# Fitting a helical minibinder to DNA polymerase-3 subunit chi

This site asks a binder to cover two aromatic side chains while accommodating the acids, hydroxyl groups and exposed loop backbone around them. Burying nonpolar surface is generally favorable, but polar groups stripped of water need new partners. The target is DNA polymerase-3 subunit chi from Sphingosinicellaceae, and the binder has 92 residues.

Target sequence: MIGAAPTSVGFYHCTRSRPFDVVPVLAGKAVEAGHRVLIHSADSGELDALDSHLWTYDPGSFLPHGRDNPAAQPIFLTDDFAPANGADLLISLGGKLPGDPAAFARVLYLFDGNDEDSLAAARAHWRALKAREGVEPVYWTQGEKGGWQKAG

Starting binder: MSELERGLEELLERMRKHPKKMAQSIAYLLALLPRYKRAERKYEESKGSEDEEEARKEYEKYKRILEQKMKLVEKEVEEAEEEGEGEEGEEQ

Predicted starting complex, target first:
Amino acid sequence: MIGAAPTSVGFYHCTRSRPFDVVPVLAGKAVEAGHRVLIHSADSGELDALDSHLWTYDPGSFLPHGRDNPAAQPIFLTDDFAPANGADLLISLGGKLPGDPAAFARVLYLFDGNDEDSLAAARAHWRALKAREGVEPVYWTQGEKGGWQKAG
Amino acid sequence: MSELERGLEELLERMRKHPKKMAQSIAYLLALLPRYKRAERKYEESKGSEDEEEARKEYEKYKRILEQKMKLVEKEVEEAEEEGEGEEGEEQ
Repeated sequence: MIGAAPTSVGFYHCTRSRPFDVVPVLAGKAVEAGHRVLIHSADSGELDALDSHLWTYDPGSFLPHGRDNPAAQPIFLTDDFAPANGADLLISLGGKLPGDPAAFARVLYLFDGNDEDSLAAARAHWRALKAREGVEPVYWTQGEKGGWQKAG
Repeated sequence: MSELERGLEELLERMRKHPKKMAQSIAYLLALLPRYKRAERKYEESKGSEDEEEARKEYEKYKRILEQKMKLVEKEVEEAEEEGEGEEGEEQ
């Protein structure tokens, strides 16, 4: 029997956009691909701001989301890693990773490449995950046109 | 009850006739409504205070958001109604 595929943990090195501003595009693409999404931050003010941002960032968008009633939410915003809405994809905005990333099929770890502390934290997470079985860290950078390019 | 809220109630009534297709859209608008109502109440309570202008801007923002999302959903419900007219779904 072939073992289960490892969980992909994408490290999104944000340079031309802030992590906060990247979230709606990534969450939207995830939902289009059939995922349910958990968005994590330990900062409740950041979660409140993101909740509002998801309502307002694109007048033509339709991205159901919320901080309450997880069963109703294809996108659930929370300070807890438990996938209460049935999420199989995690977007980490607040600099933390779950103790067991394999609880998700995919993890997107967003960090501000222009902030020294955020970059250092991302590199520490990267090193820890490279040594860990069951996960596959993948590194993404922003190209000249703002799109994401796999770098390793 | 404002004209916007009356329009929302009418839209929700239409949507509820197509519950399988419209469930997510109903939940979406129902999640937005209390945010709009809270902003409206906060603006009304802020009149005459130093917070009035900020509260007014927040209220106007949520009013526009609610209007925009209702327009998106109205197109969807119109499509459901066109399909439902051929199926007679409620009588079964």

The binder's helix 2 faces target Asp51, Trp55, Phe62 and Pro64, while helix 3 runs past target Ser52 and Thr56 to the loop at Pro59, Gly60 and Ser61. All structures here are modeled, so every effect on binding is a prediction, not a measurement. Each variant is made from the current lead, initially the starting binder, and replaces it only by ranking higher.

## 1. L32T

L32T is predicted to be strongly deleterious. Leu32 on helix 2 rests against target Trp55, and with threonine there, no reliable complex emerges. A shorter, partly polar side chain probably covers the indole ring poorly.

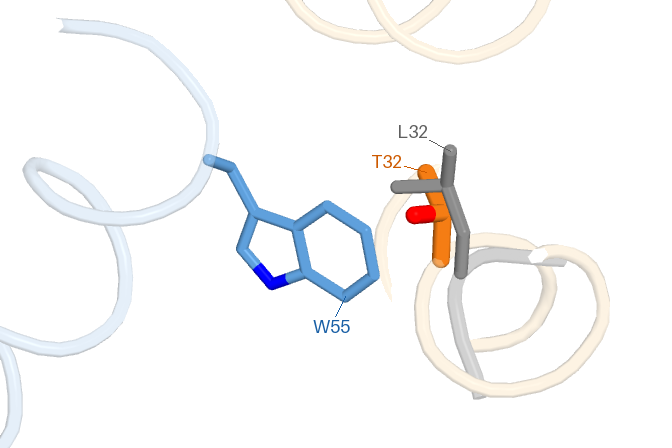
L32T overlaid on the earlier pose beside target Trp55, with the old side chain gray, the new one orange and the target blue. In every panel, a dashed line is a polar contact in that particular model; the text follows the consensus of the predictions, so the two can differ.

## 2. S25P+K69A

S25P+K69A ranks far lower than the current lead. Ser25 on helix 2 grazes target Phe62, and Lys69 on helix 3 hydrogen-bonds to target Ser61. The variant has no dependable placement. Proline can distort a helix and alanine lacks lysine's amino group, so either could be responsible.

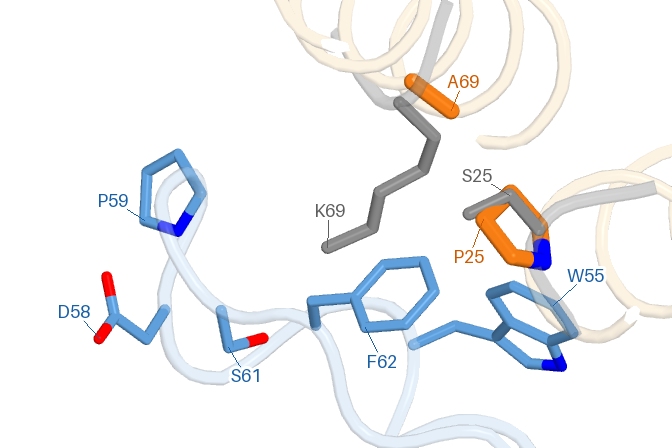
S25P+K69A overlaid on the earlier pose, near target Ser61 and Phe62.

## 3. Y62H+I65L

Y62H+I65L comes out far behind in the prediction. On helix 3, Tyr62 hydrogen-bonds to target Ser52 and Ile65 meets target Thr56; after mutation, the docking is uncertain. Histidine's shorter reach or leucine's different branching may spoil the fit.

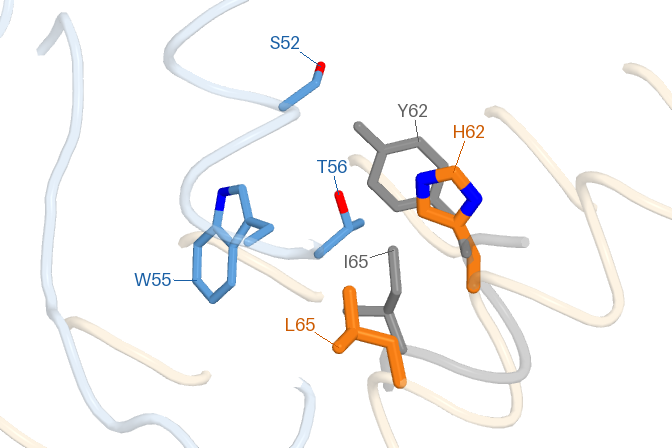
Y62H+I65L with target Ser52, Trp55 and Thr56.

## 4. L32F+R35E

L32F+R35E is predicted to bind worse. Both original helix 2 residues touch target Trp55, and Arg35 forms a salt bridge with target Asp51. No trustworthy arrangement remains. Glutamate may repel the aspartate, or phenylalanine may crowd the tryptophan.

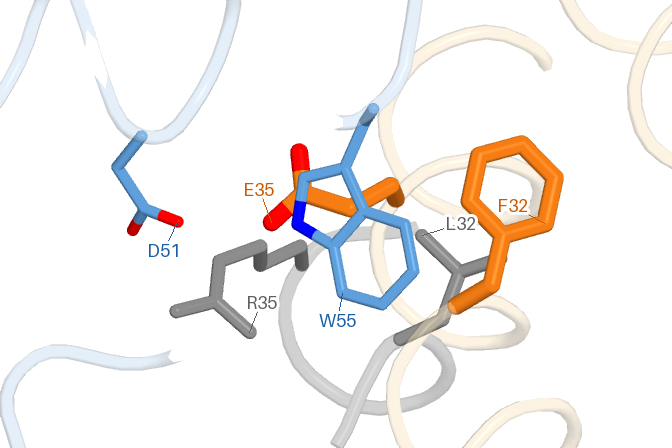
L32F+R35E beside target Asp51 and Trp55.

## 5. R35D+K69L

With R35D+K69L, the design ranks far lower and cannot be placed reliably. Aspartate cannot replace Arg35 as a partner for target Asp51, nor can leucine supply Lys69's hydrogen bonds to target Ser61. Losing polar anchors on both helices is a plausible cause, though their shares are unknown.

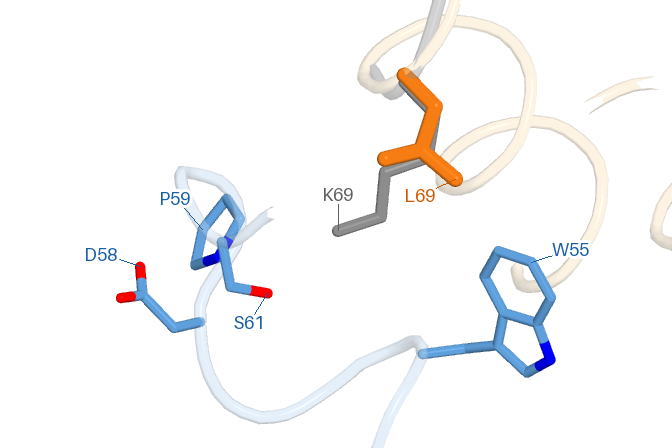
K69L overlaid on the earlier pose, near target Asp58, Pro59 and Ser61.

## 6. A27G+L72I

A27G+L72I is predicted to be beneficial and becomes the current lead. On helix 3, Leu72 contacts target Gly60, whereas Ile72 also reaches target Phe62. Binder Tyr28 gains a hydrogen bond to the backbone of target Leu63. Position 27 on helix 2 has no persistent contact either way. Isoleucine's shape may suit the loop better, but an indirect contribution from glycine cannot be excluded.

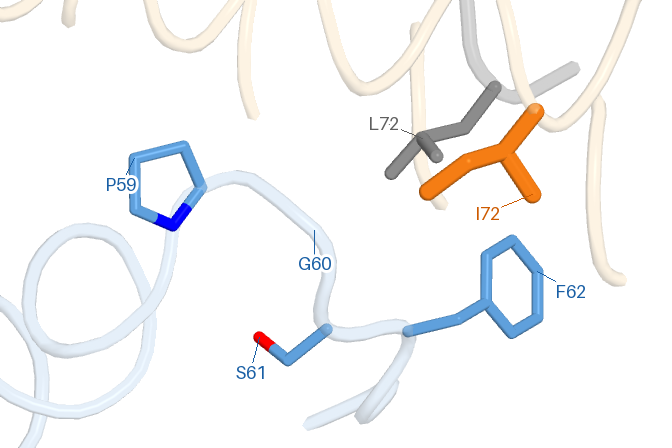
L72I alongside target Pro59, Gly60, Ser61 and Phe62.

## 7. A31N

A31N is predicted to bind much worse. Ala31 on helix 2 sets its methyl group against target Trp55, and asparagine leaves the binding mode unresolved. A larger, polar amide seems ill suited to this close approach to the ring.

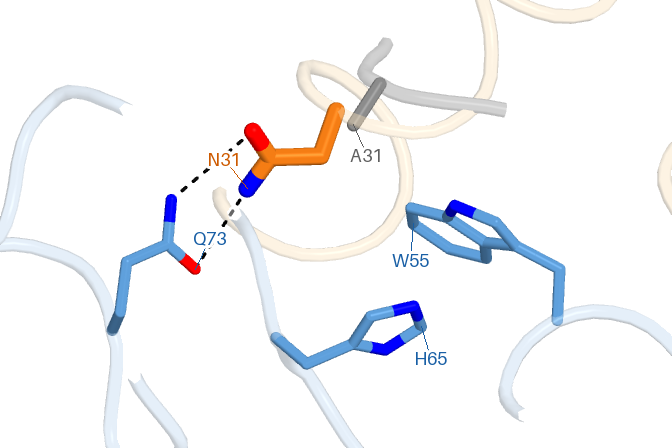
A31N with target Trp55, His65 and Gln73.

## 8. S46L+V73A

S46L+V73A comes out ahead in the prediction, and both mutations are kept. Val73 on helix 3 only brushes target Phe62, but Ala73 settles against it, as binder Lys69 now does too. A smaller side chain may let the helix approach more closely. Position 46 on helix 2 makes no lasting contact before or after, and its contribution is not isolated.

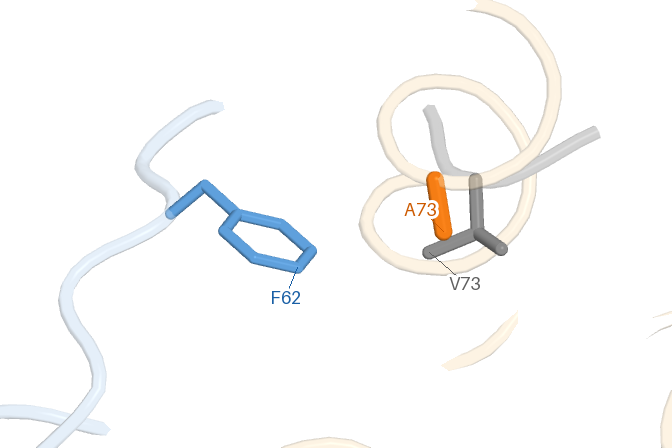
V73A next to target Phe62.

## 9. I65K

I65K ranks far lower. In the current lead, Ile65 lies against target Thr56 and Pro59; lysine gives no convincing complex. The threonine methyl and proline ring probably favor compact hydrocarbon over a long, charged chain.

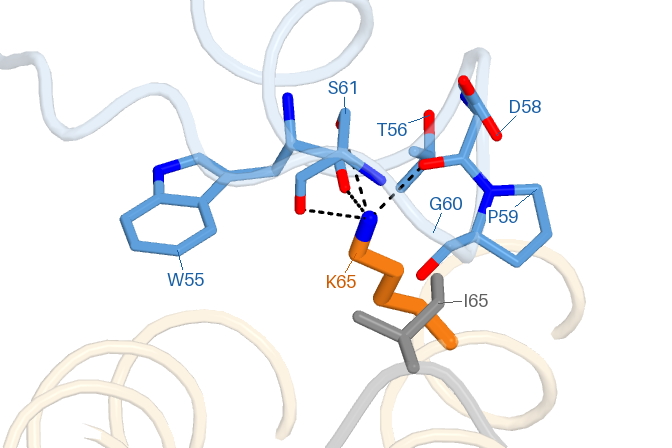
I65K among target residues including Thr56, Asp58 and Pro59.

## 10. I72L+A73V

The double reversion I72L+A73V is predicted to be strongly deleterious. Leu72 still touches target Gly60, but binder positions 69, 72 and 73 all lose their packing against target Phe62. Farther away, Gln24 parts from target Pro74 and binder Tyr62 from target Thr56. Because Gly27 and Leu46 remain, this supports the Ile72 and Ala73 pair without separating the two.

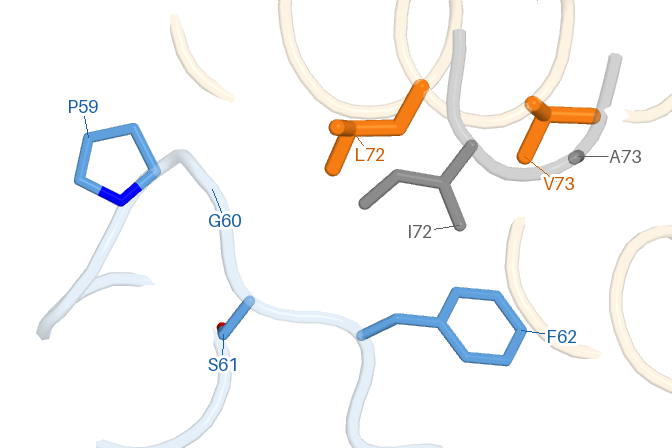
I72L+A73V beside the target loop from Pro59 to Phe62.

## 11. I65T

I65T comes out behind in the prediction. Isoleucine's packing gives way to glancing contacts with target Trp55, Thr56 and Pro59. Binder Lys61 picks up target Thr56, but Lys69 loses its hydrogen bond to the backbone of target Pro59. Threonine keeps the branching but apparently offers too little nonpolar bulk.

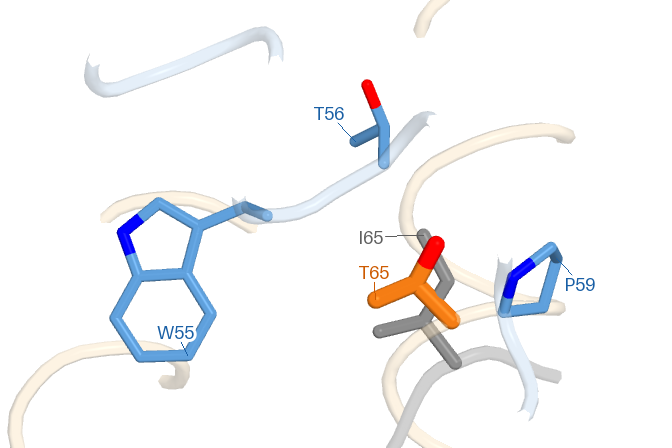
I65T with target Trp55, Thr56 and Pro59.

## 12. Q68M+I72Q

Q68M+I72Q is predicted to bind much worse. Gln68 on helix 3 leans on target Pro59, and Ile72 covers target Gly60 and Phe62. The variant's position is uncertain. Putting an amide beside the phenyl ring is a likely cost, although methionine may also contribute.

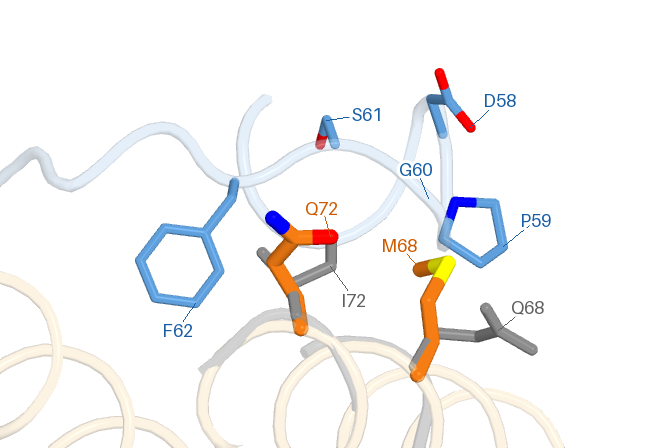
Q68M+I72Q overlaid on the earlier pose, near target Pro59, Gly60 and Phe62.

## 13. A73M

A73M ranks far lower. Ala73 sits against target Phe62, and methionine yields no credible docking. Together with the valine variants, this suggests that there is room here for only a small side chain.

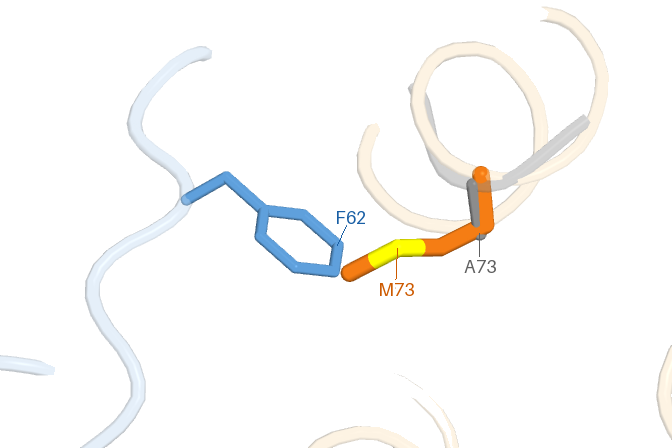
A73M overlaid on the earlier pose beside target Phe62.

## 14. R64L+K69Y

In the prediction, R64L+K69Y comes out far behind, without a well-defined complex. Arg64 on helix 3 merely skims target Pro59. Lys69, however, now hydrogen-bonds to the target backbone at Asp58, Pro59 and Ser61, and to that serine's hydroxyl. Tyrosine is unlikely to reproduce this network, making it the stronger suspect of the two.

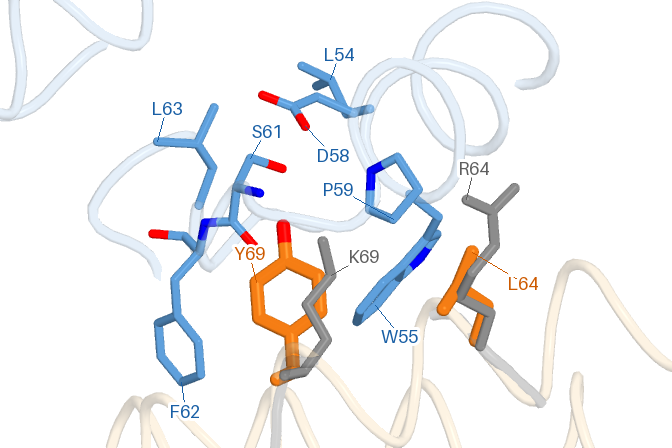
R64L+K69Y overlaid on the earlier pose, near target Asp58, Pro59, Ser61 and Phe62.

## 15. E76K

E76K is predicted to bind better and joins the current lead. Glu76 on helix 3 scarcely reaches target Phe62, whereas Lys76 lies against it. Lysine's longer hydrocarbon stem can cover an aromatic ring, and its positive charge may help as well, though no new salt bridge to the target appears.

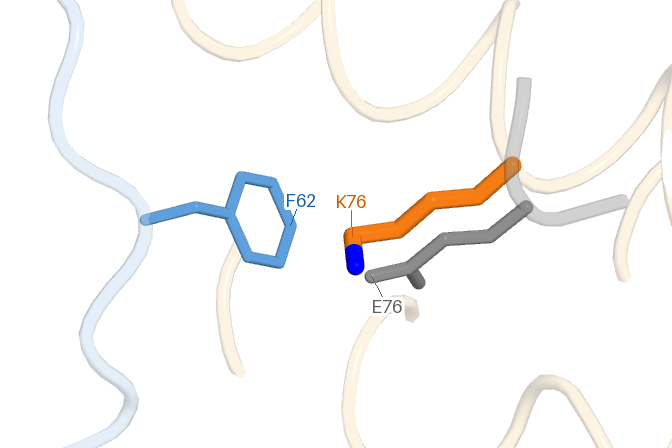
E76K next to target Phe62.

## 16. A31N+Y62F

A31N+Y62F is predicted to be deleterious. Asn31 retains alanine's contact with target Trp55, but binder position 62 loses target Thr56, and Ile65 loses target Pro59. The added amide or the missing hydroxyl could be responsible. The drop is milder than for A31N alone, but the lead has since changed, so this does not establish a rescue by Y62F.

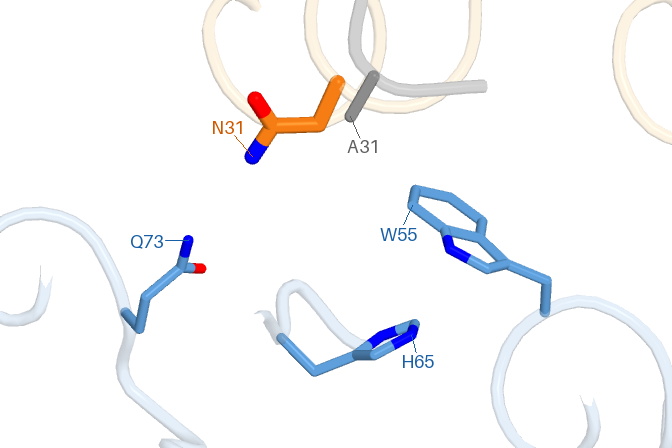
A31N near target Trp55, His65 and Gln73.

## 17. I72H+K76G

I72H+K76G ranks far lower. Both original side chains cover target Phe62, and without them the binder has no reliable orientation. Histidine is more polar than isoleucine, while glycine removes a side chain and tends to loosen helices. Either may undo the packing around the ring.

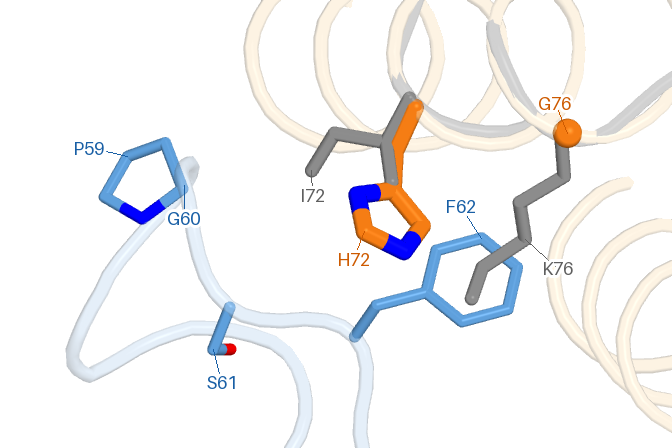
I72H+K76G overlaid on the earlier pose, near target Gly60 and Phe62.

## 18. H18F

H18F is predicted to be strongly deleterious. His18 lies in a binder loop with no consistent target contact, yet phenylalanine there leaves the complex undetermined. The interface contacts do not explain this result.

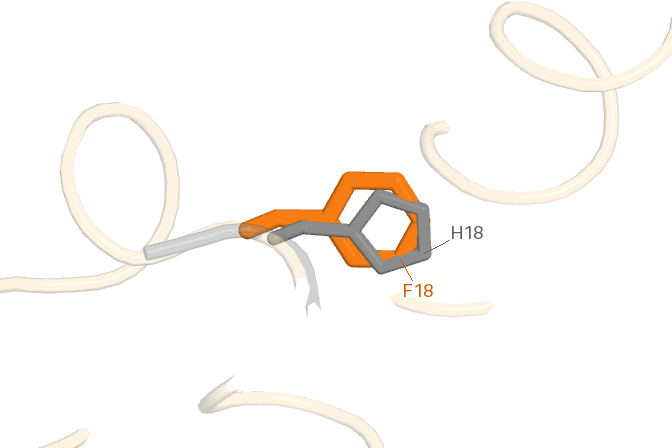
H18F overlaid on the earlier pose, with no target residue close enough to draw.

## What the target asks of a binder

The best design overall is variant 15, which carries A27G+S46L+L72I+V73A+E76K. It ranks far higher than the starting binder, and its interface is predicted with confidence.

Final binder: MSELERGLEELLERMRKHPKKMAQSIGYLLALLPRYKRAERKYEELKGSEDEEEARKEYEKYKRILEQKMKIAEKKVEEAEEEGEGEEGEEQ

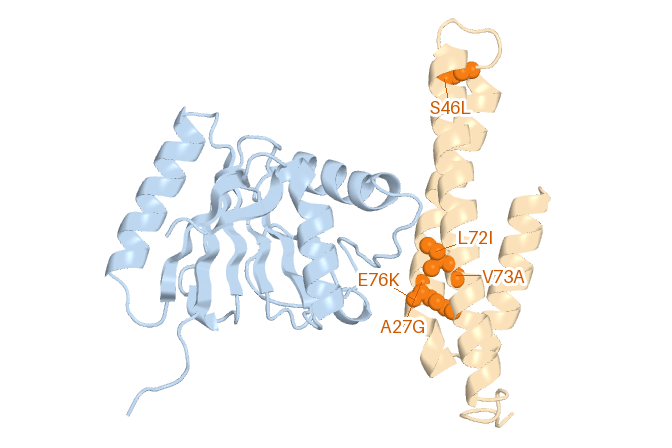
The final complex, with the target pale blue, the binder pale orange and side chains that differ from the start as orange spheres.

The predictions favor close packing around both target aromatics. Target Trp55 is covered by binder Tyr28, Ala31, Leu32 and Arg35, with a small side chain preferred at 31 and a larger aliphatic one at 32. Target Phe62 favors branched Ile72, small Ala73 and long Lys76, alongside binder Ser25 and Lys69. Binder Tyr28 spans both rings and bonds to the backbone of target Leu63, while Gln24 meets target Pro64 and Pro74; no variant tests either position.

The favored designs also keep two positive anchors: Arg35 for target Asp51 and Ser52, and Lys69 for the target's loop backbone and Ser61. Nearby, they retain nonpolar Ile65 against target Thr56 and Pro59, flanked by binder Tyr62 and Gln68.

Single mutations argue against the polar replacements tried at binder positions 31, 32 and 65, bulk at 73, and phenylalanine at 18. Paired mutations suggest, less directly, avoiding proline at 25, polar residues at 72, and the loss of either anchor.